Student: The target is a winged helix-turn-helix domain-containing protein from Bacteroidales.

Target sequence: MVRLSINDKAYRIWQLLIDEKCMSVQGIAAHTYYEKEHVLLSLGWLIRENLVVLHDDDGVLLAELVTPISEKYY

Starting nanobody, numbered sequentially: QVQLQESGGGLVQAGGSLRLSCAASGSDVSNYVFGWYRQAPGKEREQVAGISSSGFALYADSVKGRFTISRDNDTVYLQMNSLKPEDTAVYYCAAFEVDTARHRRLNSYWGQGTQVTVSS

This is the structural model for those sequences.
Amino acid sequence: MVRLSINDKAYRIWQLLIDEKCMSVQGIAAHTYYEKEHVLLSLGWLIRENLVVLHDDDGVLLAELVTPISEKYY
Amino acid sequence: QVQLQESGGGLVQAGGSLRLSCAASGSDVSNYVFGWYRQAPGKEREQVAGISSSGFALYADSVKGRFTISRDNDTVYLQMNSLKPEDTAVYYCAAFEVDTARHRRLNSYWGQGTQVTVSS
Repeated sequence: MVRLSINDKAYRIWQLLIDEKCMSVQGIAAHTYYEKEHVLLSLGWLIRENLVVLHDDDGVLLAELVTPISEKYY
Repeated sequence: QVQLQESGGGLVQAGGSLRLSCAASGSDVSNYVFGWYRQAPGKEREQVAGISSSGFALYADSVKGRFTISRDNDTVYLQMNSLKPEDTAVYYCAAFEVDTARHRRLNSYWGQGTQVTVSS
């Protein structure tokens, strides 16, 4: 059985966000089947690498790629 | 203000290789994140690769194992091996500035694009 590091999980989450653009932590966990704690650690790593940013949308924490296909104006 | 200039596109036979370059100028980009994107006629633009400021590289499944993104100072590269006709597209380099204190995207900068055509 191959063990997945936090870096490997971060890679999978990054690939998921390419397709989904923006997702809640709960949505990421549901799509990847990773434990919520591992999703949070992986997102922390992605944020440290400047690959992901977080939004607070009415109390919901959403993850979004720094490098999205669809850019907002501003 | 950052300007991006792509080069290295062209016509190549299937199975061949090309190396794209993206030269950044105008500001220090050492802390920026870069991505390579492509858009084929009639299709949506898609990200094929990204590279963090520390050099950590990420790839879309469609190109993993065939493409390699790398960076050296203010230049970003995309080595494209084992090219297929479905890789035919205009390839764009993009640079992304992030406010790490507020965890927000700031400015994004795009190149003009370089055509890659893979013949059967």

Tutor: All structures and binding changes here come from computational prediction, not measurement.

Student: What do Y59L and F96Y do together? The nanobody's Tyr59, in CDR2, hydrogen-bonds through its backbone to target Tyr11 and Gln15, while its Phe96, in CDR3, rests against the target's Val66, Thr67 and Pro68 loop.

Tutor: The pair is predicted to be helpful and becomes the baseline. Leu59 keeps the backbone bonds. Tyr96 keeps the packing and adds hydrogen bonds to the backbone of target Asn50 and Val66. Its hydroxyl plausibly explains the gain, though neither substitution is tested alone.

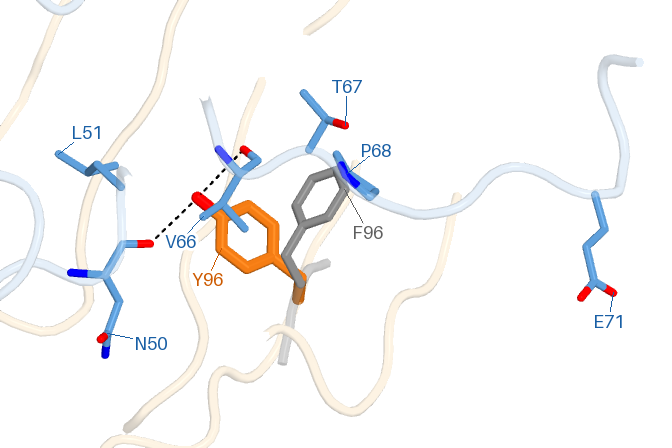
F96Y beside target Asn50 and Val66 to Pro68, with the old side chain gray, the new one orange and target residues blue. Throughout, dashed lines are the polar contacts of just the one model drawn; a bond that most other predictions lack is treated as absent in the text.

Student: And A94D? Ala94, at the base of CDR3, sits against target Pro68.

Tutor: It is strongly disfavored by the calculation, which finds no reliable binding arrangement. A charged carboxylate probably fits poorly against the nonpolar proline ring.

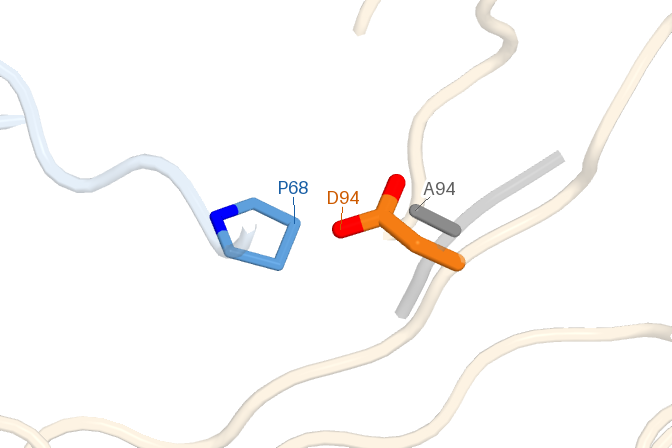
A94D beside target Pro68.

Student: What about G50S, S54D and A57S in CDR2? Gly50 grazes target Trp14, Ser54 hydrogen-bonds to target Glu49, and Ala57 brushes target Tyr11.

Tutor: This variant is expected to be a much weaker binder, with no dependable placement. Asp54 may repel Glu49, but the serines could contribute too.

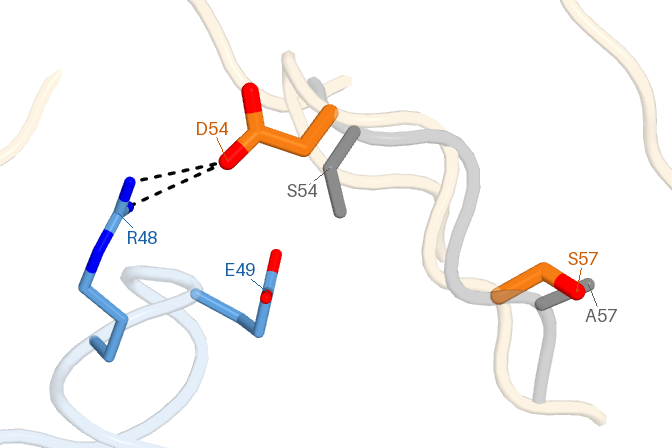
S54D and A57S with target Arg48 and Glu49.

Student: H103G removes a CDR3 side chain that leans on target Ile47. Does that matter?

Tutor: It is predicted to be harmless, without being a gain, so the baseline stays. Gly103 only skims target Val53, suggesting that the histidine contact adds little.

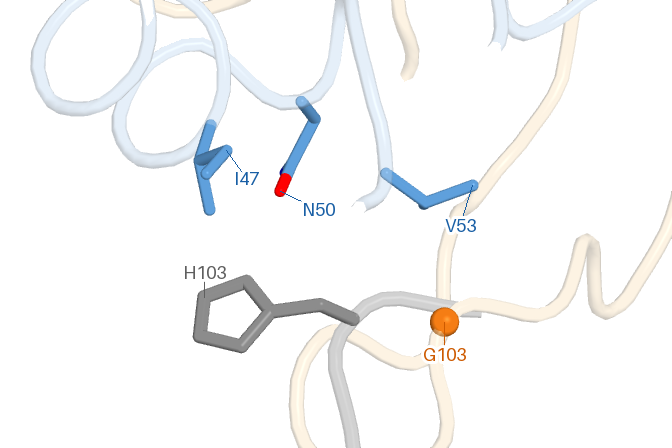
H103G near target Ile47, Asn50 and Val53.

Student: How does L58W fare? Leu58, in CDR2, nestles among target Tyr11, Trp14 and Leu51.

Tutor: It badly underperforms in silico, yielding no credible complex. That hydrophobic patch probably lacks room for an indole ring.

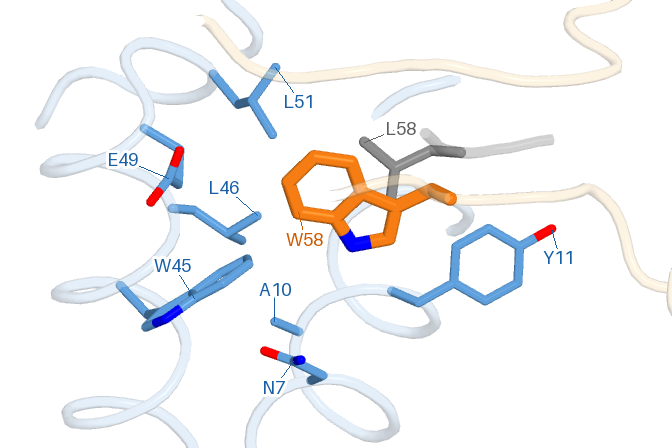
L58W among target residues including Tyr11, Trp45 and Leu51.

Student: Suppose we combine S52D, S54F and Y96R. Both CDR2 serines hydrogen-bond to target Glu49, and Tyr96 bonds to the target backbone while covering the Val66 loop.

Tutor: They are predicted to be very harmful, leaving the binding mode uncertain. Losing both hydroxyls near Glu49, adding an acid there and replacing Tyr96's ring could each be responsible.

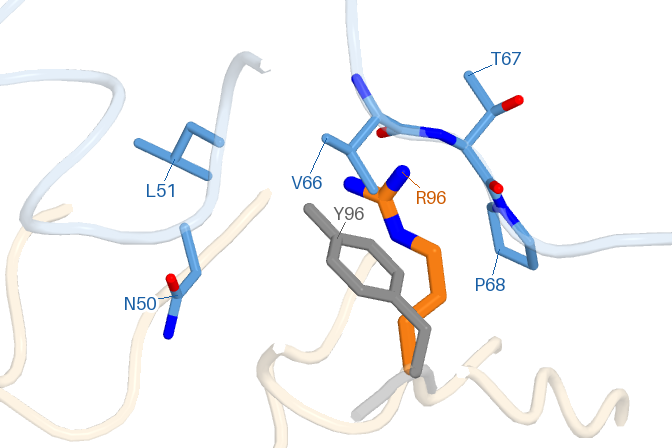
Y96R, overlaid on the earlier design's pose, near target Asn50, Leu51 and Val66 to Pro68.

Student: What happens with F56G? Phe56, in CDR2, lies against target Trp45, Glu49 and Leu51.

Tutor: The calculation heavily disfavors it and cannot place the nanobody with confidence. Glycine likely leaves that surface uncovered and may loosen CDR2.

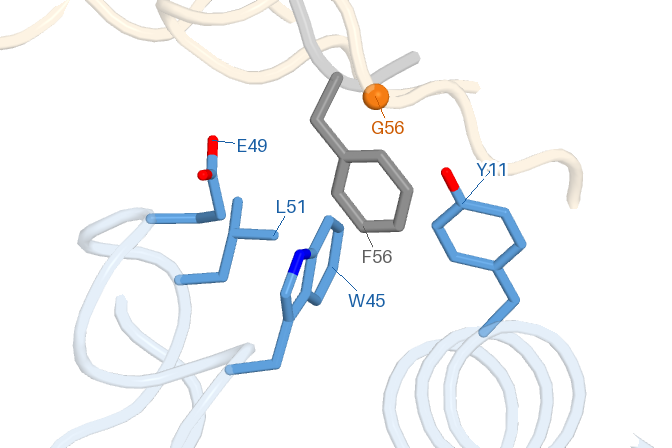
F56G with target Tyr11, Trp45, Glu49 and Leu51.

Student: And L58F, at the leucine touching target Tyr11, Trp14 and Leu51?

Tutor: It is expected to be a weaker binder. Phe58 keeps those partners and reaches target Leu46, but the nanobody's Phe56 loses target Leu51. The ring may crowd its neighbor, so an extra contact need not mean a better fit.

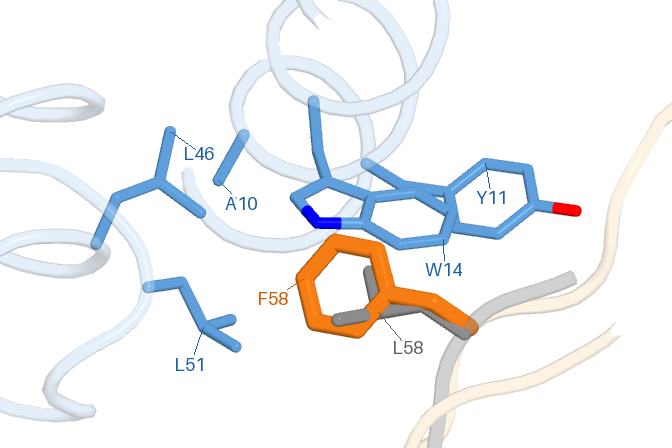
L58F among target Ala10, Tyr11, Trp14, Leu46 and Leu51.

Student: What of L58I with L59Y? Leu58 occupies that same patch, and Leu59's backbone bonds to target Tyr11 and Gln15.

Tutor: The pair underperforms in silico. Ile58 retains leucine's partners, while the restored Tyr59 keeps the backbone bonds and also leans on Tyr11. These contacts don't explain the decline, and either substitution could cause it.

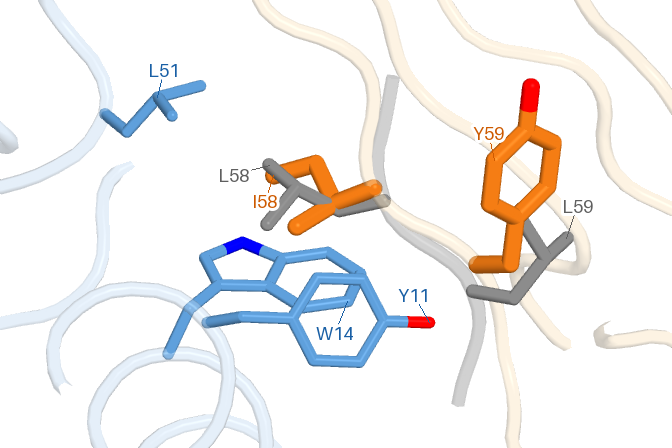
L58I and L59Y beside target Tyr11, Trp14 and Leu51.

Student: How about R104P? Arg104, in CDR3, hardly reaches target Val53.

Tutor: It is favored by the calculation and joins the baseline. Pro104 has no persistent target contact. Elsewhere, framework Gln47 gains packing against target Ile18, while Tyr96 loses its bond to target Val66. Proline may stiffen CDR3 usefully, but the contacts offer no clear explanation.

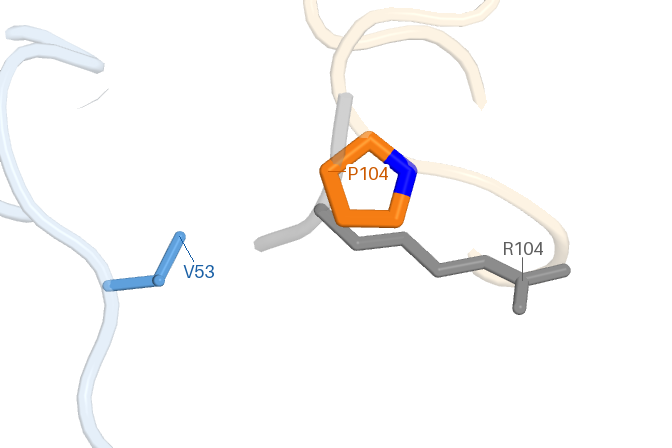
R104P near target Val53.

Student: What if L58W accompanies Y96V? Leu58 meets target Tyr11, Trp14 and Leu51, and Tyr96 now bonds to target Asn50's backbone and touches Val66 and Pro68.

Tutor: This is expected to be a far weaker binder. The nanobody shifts, Trp58 misses Tyr11, and Val96 packs against the loop without the hydrogen bond. Since L58W alone is already disfavored, valine's share is unclear.

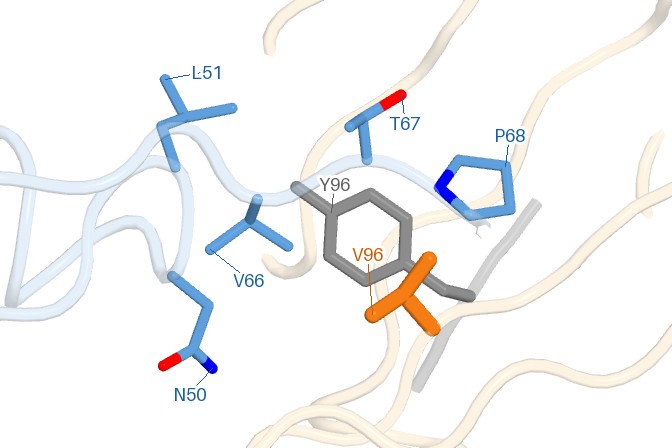
Y96V with target Asn50, Leu51 and Val66 to Pro68.

Student: And G50S with Y96K? Gly50 lightly touches target Trp14, and Tyr96 spans target Asn50, Val66 and Pro68.

Tutor: Together they are predicted to be very harmful, and no trustworthy pose emerges. Lysine may be a poor stand-in for the ring, or serine may be too polar beside Trp14.

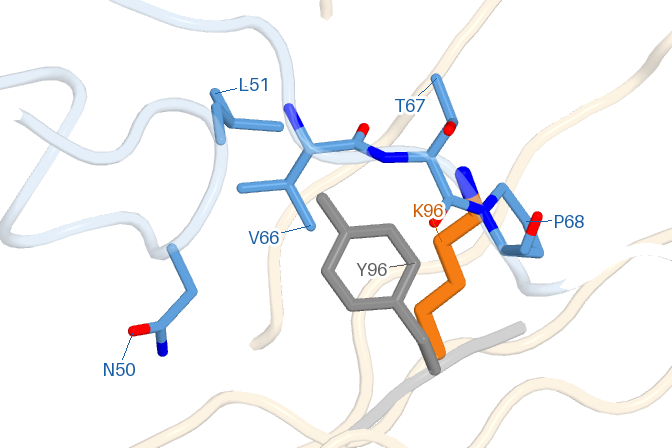
Y96K, overlaid on the earlier design's pose, near target Asn50, Leu51 and Val66 to Pro68.

Student: Consider F56L, R105T and S108L. Phe56 covers target Trp45, Glu49 and Leu51. In CDR3, Arg105 rests on target Val66 and Ile69, while Ser108 touches target Pro68 and bonds to Ile69's backbone.

Tutor: The calculation disfavors this set. In a shifted pose, Leu56 meets target Tyr11, Trp14 and Trp45, Thr105 loses steady contact, and Leu108 keeps only Pro68. The nanobody's Leu58 also loses target Leu51. Poorer coverage of Leu51 and the loop may be the cost, though no single substitution can be blamed.

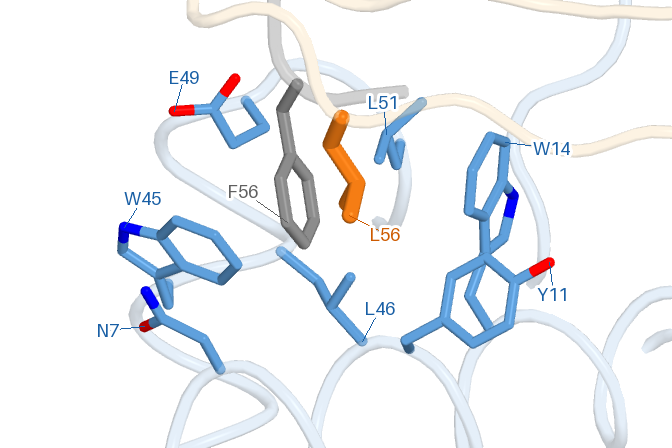
F56L among target residues including Tyr11, Trp14, Trp45 and Leu51.

Student: What does L58W do alone on the Pro104 baseline, where Leu58 still contacts target Tyr11, Trp14 and Leu51?

Tutor: It again underperforms severely in silico, with no convincing placement. The CDR3 proline apparently does nothing to make room for tryptophan.

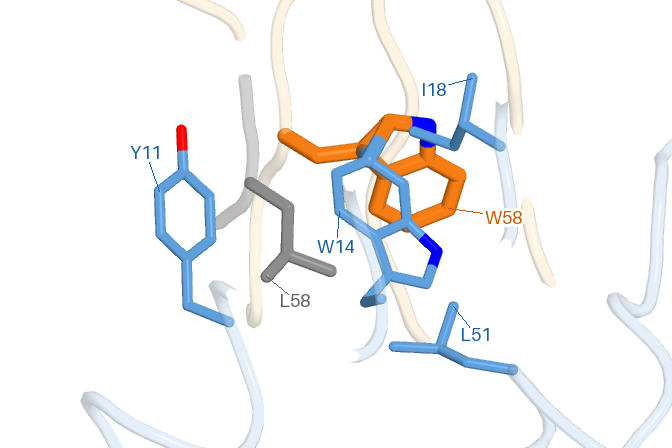
L58W beside target Tyr11, Trp14, Ile18 and Leu51.

Student: And S54L, L58R and R105Q? Ser54 bonds to target Glu49, Leu58 fills the patch by target Trp14, and Arg105 lies on target Val66 and Ile69.

Tutor: The variant is expected to be a much weaker binder, and its position is unresolved. Putting a charge in the hydrophobic patch and losing a bond to Glu49 are both plausible causes.

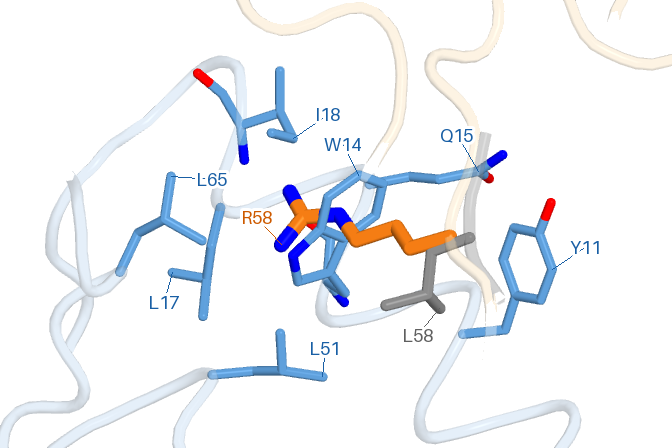
L58R, overlaid on the earlier design's pose, near target residues including Tyr11, Trp14 and Leu51.

Student: What about G50I, F56I and S108F? Gly50 skims target Trp14, Phe56 covers target Trp45, Glu49 and Leu51, and Ser108 contacts target Pro68 and Ile69's backbone.

Tutor: This combination outperforms in silico and becomes the baseline. The pose shifts, with Ile50 packing against Trp14 and Leu51, Ile56 keeping Trp45 and Glu49, and Phe108 covering target Val66 to Pro68. Framework Asp61 gains hydrogen bonds to target Tyr11, although the bonds to Ile69's backbone are lost. Fuller hydrophobic packing probably helps, but the credit belongs to the set.

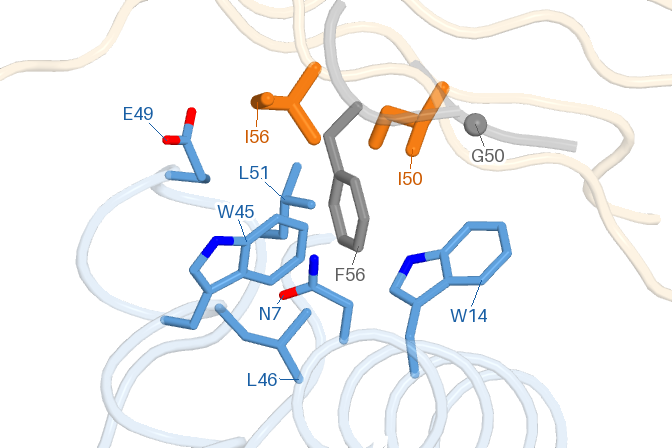
F56I and G50I among target residues including Trp14, Trp45, Glu49 and Leu51.

Student: What do V98S, A101S and H103G do in CDR3? Val98 touches target Asn50, while Ala101 and His103 have no lasting target contact.

Tutor: They are predicted to be harmless but no improvement, so the baseline stands. Ser98 still touches Asn50 and the other two stay clear, suggesting a tolerant stretch.

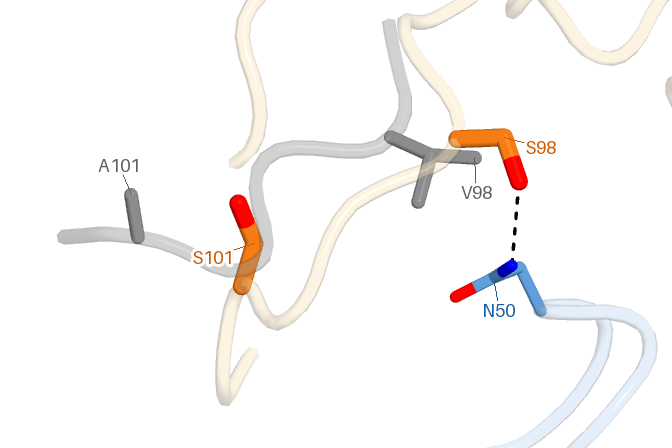
V98S and A101S with target Asn50.

Student: Which design comes out best overall?

Tutor: The one carrying G50I, F56I, Y59L, F96Y, R104P and S108F. It has a confidently modelled interface and is expected to be a far stronger binder than the start.

Final sequence: QVQLQESGGGLVQAGGSLRLSCAASGSDVSNYVFGWYRQAPGKEREQVAIISSSGIALLADSVKGRFTISRDNDTVYLQMNSLKPEDTAVYYCAAYEVDTARHPRLNFYWGQGTQVTVSS

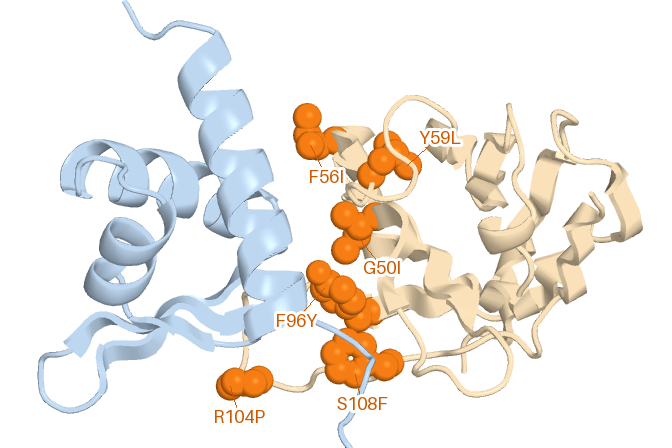
The final complex, with the target pale blue, the nanobody pale orange and side chains that differ from the start as orange spheres.

Student: So what does this target want from a binder?

Tutor: The predictions favor well-fitted hydrophobic side chains across target Tyr11, Trp14, Trp45 and Leu51. On the nanobody, that means leucine at 58, supported in the best design by isoleucines at 50 and 56. Along the target's Val66 to Pro68 loop, they favor small, nonpolar Ala94 and aromatic rings at 96 and 108, with Tyr96 also bonding to target Asn50's backbone.

Polar anchors complete the modelled interface: the nanobody's Ser52 and Ser54 bond to target Glu49, and its Asp61 engages target Tyr11, Arg12 and Gln15. Proline is favored at nanobody position 104, while 98, 101 and 103 appear tolerant.

The calculation argues against aromatics at 58, glycine at 56 and aspartate at 94. With less certainty, because these appear only in combinations, it also disfavors acids facing Glu49, serine at 50 and positive charges at 58 or 96.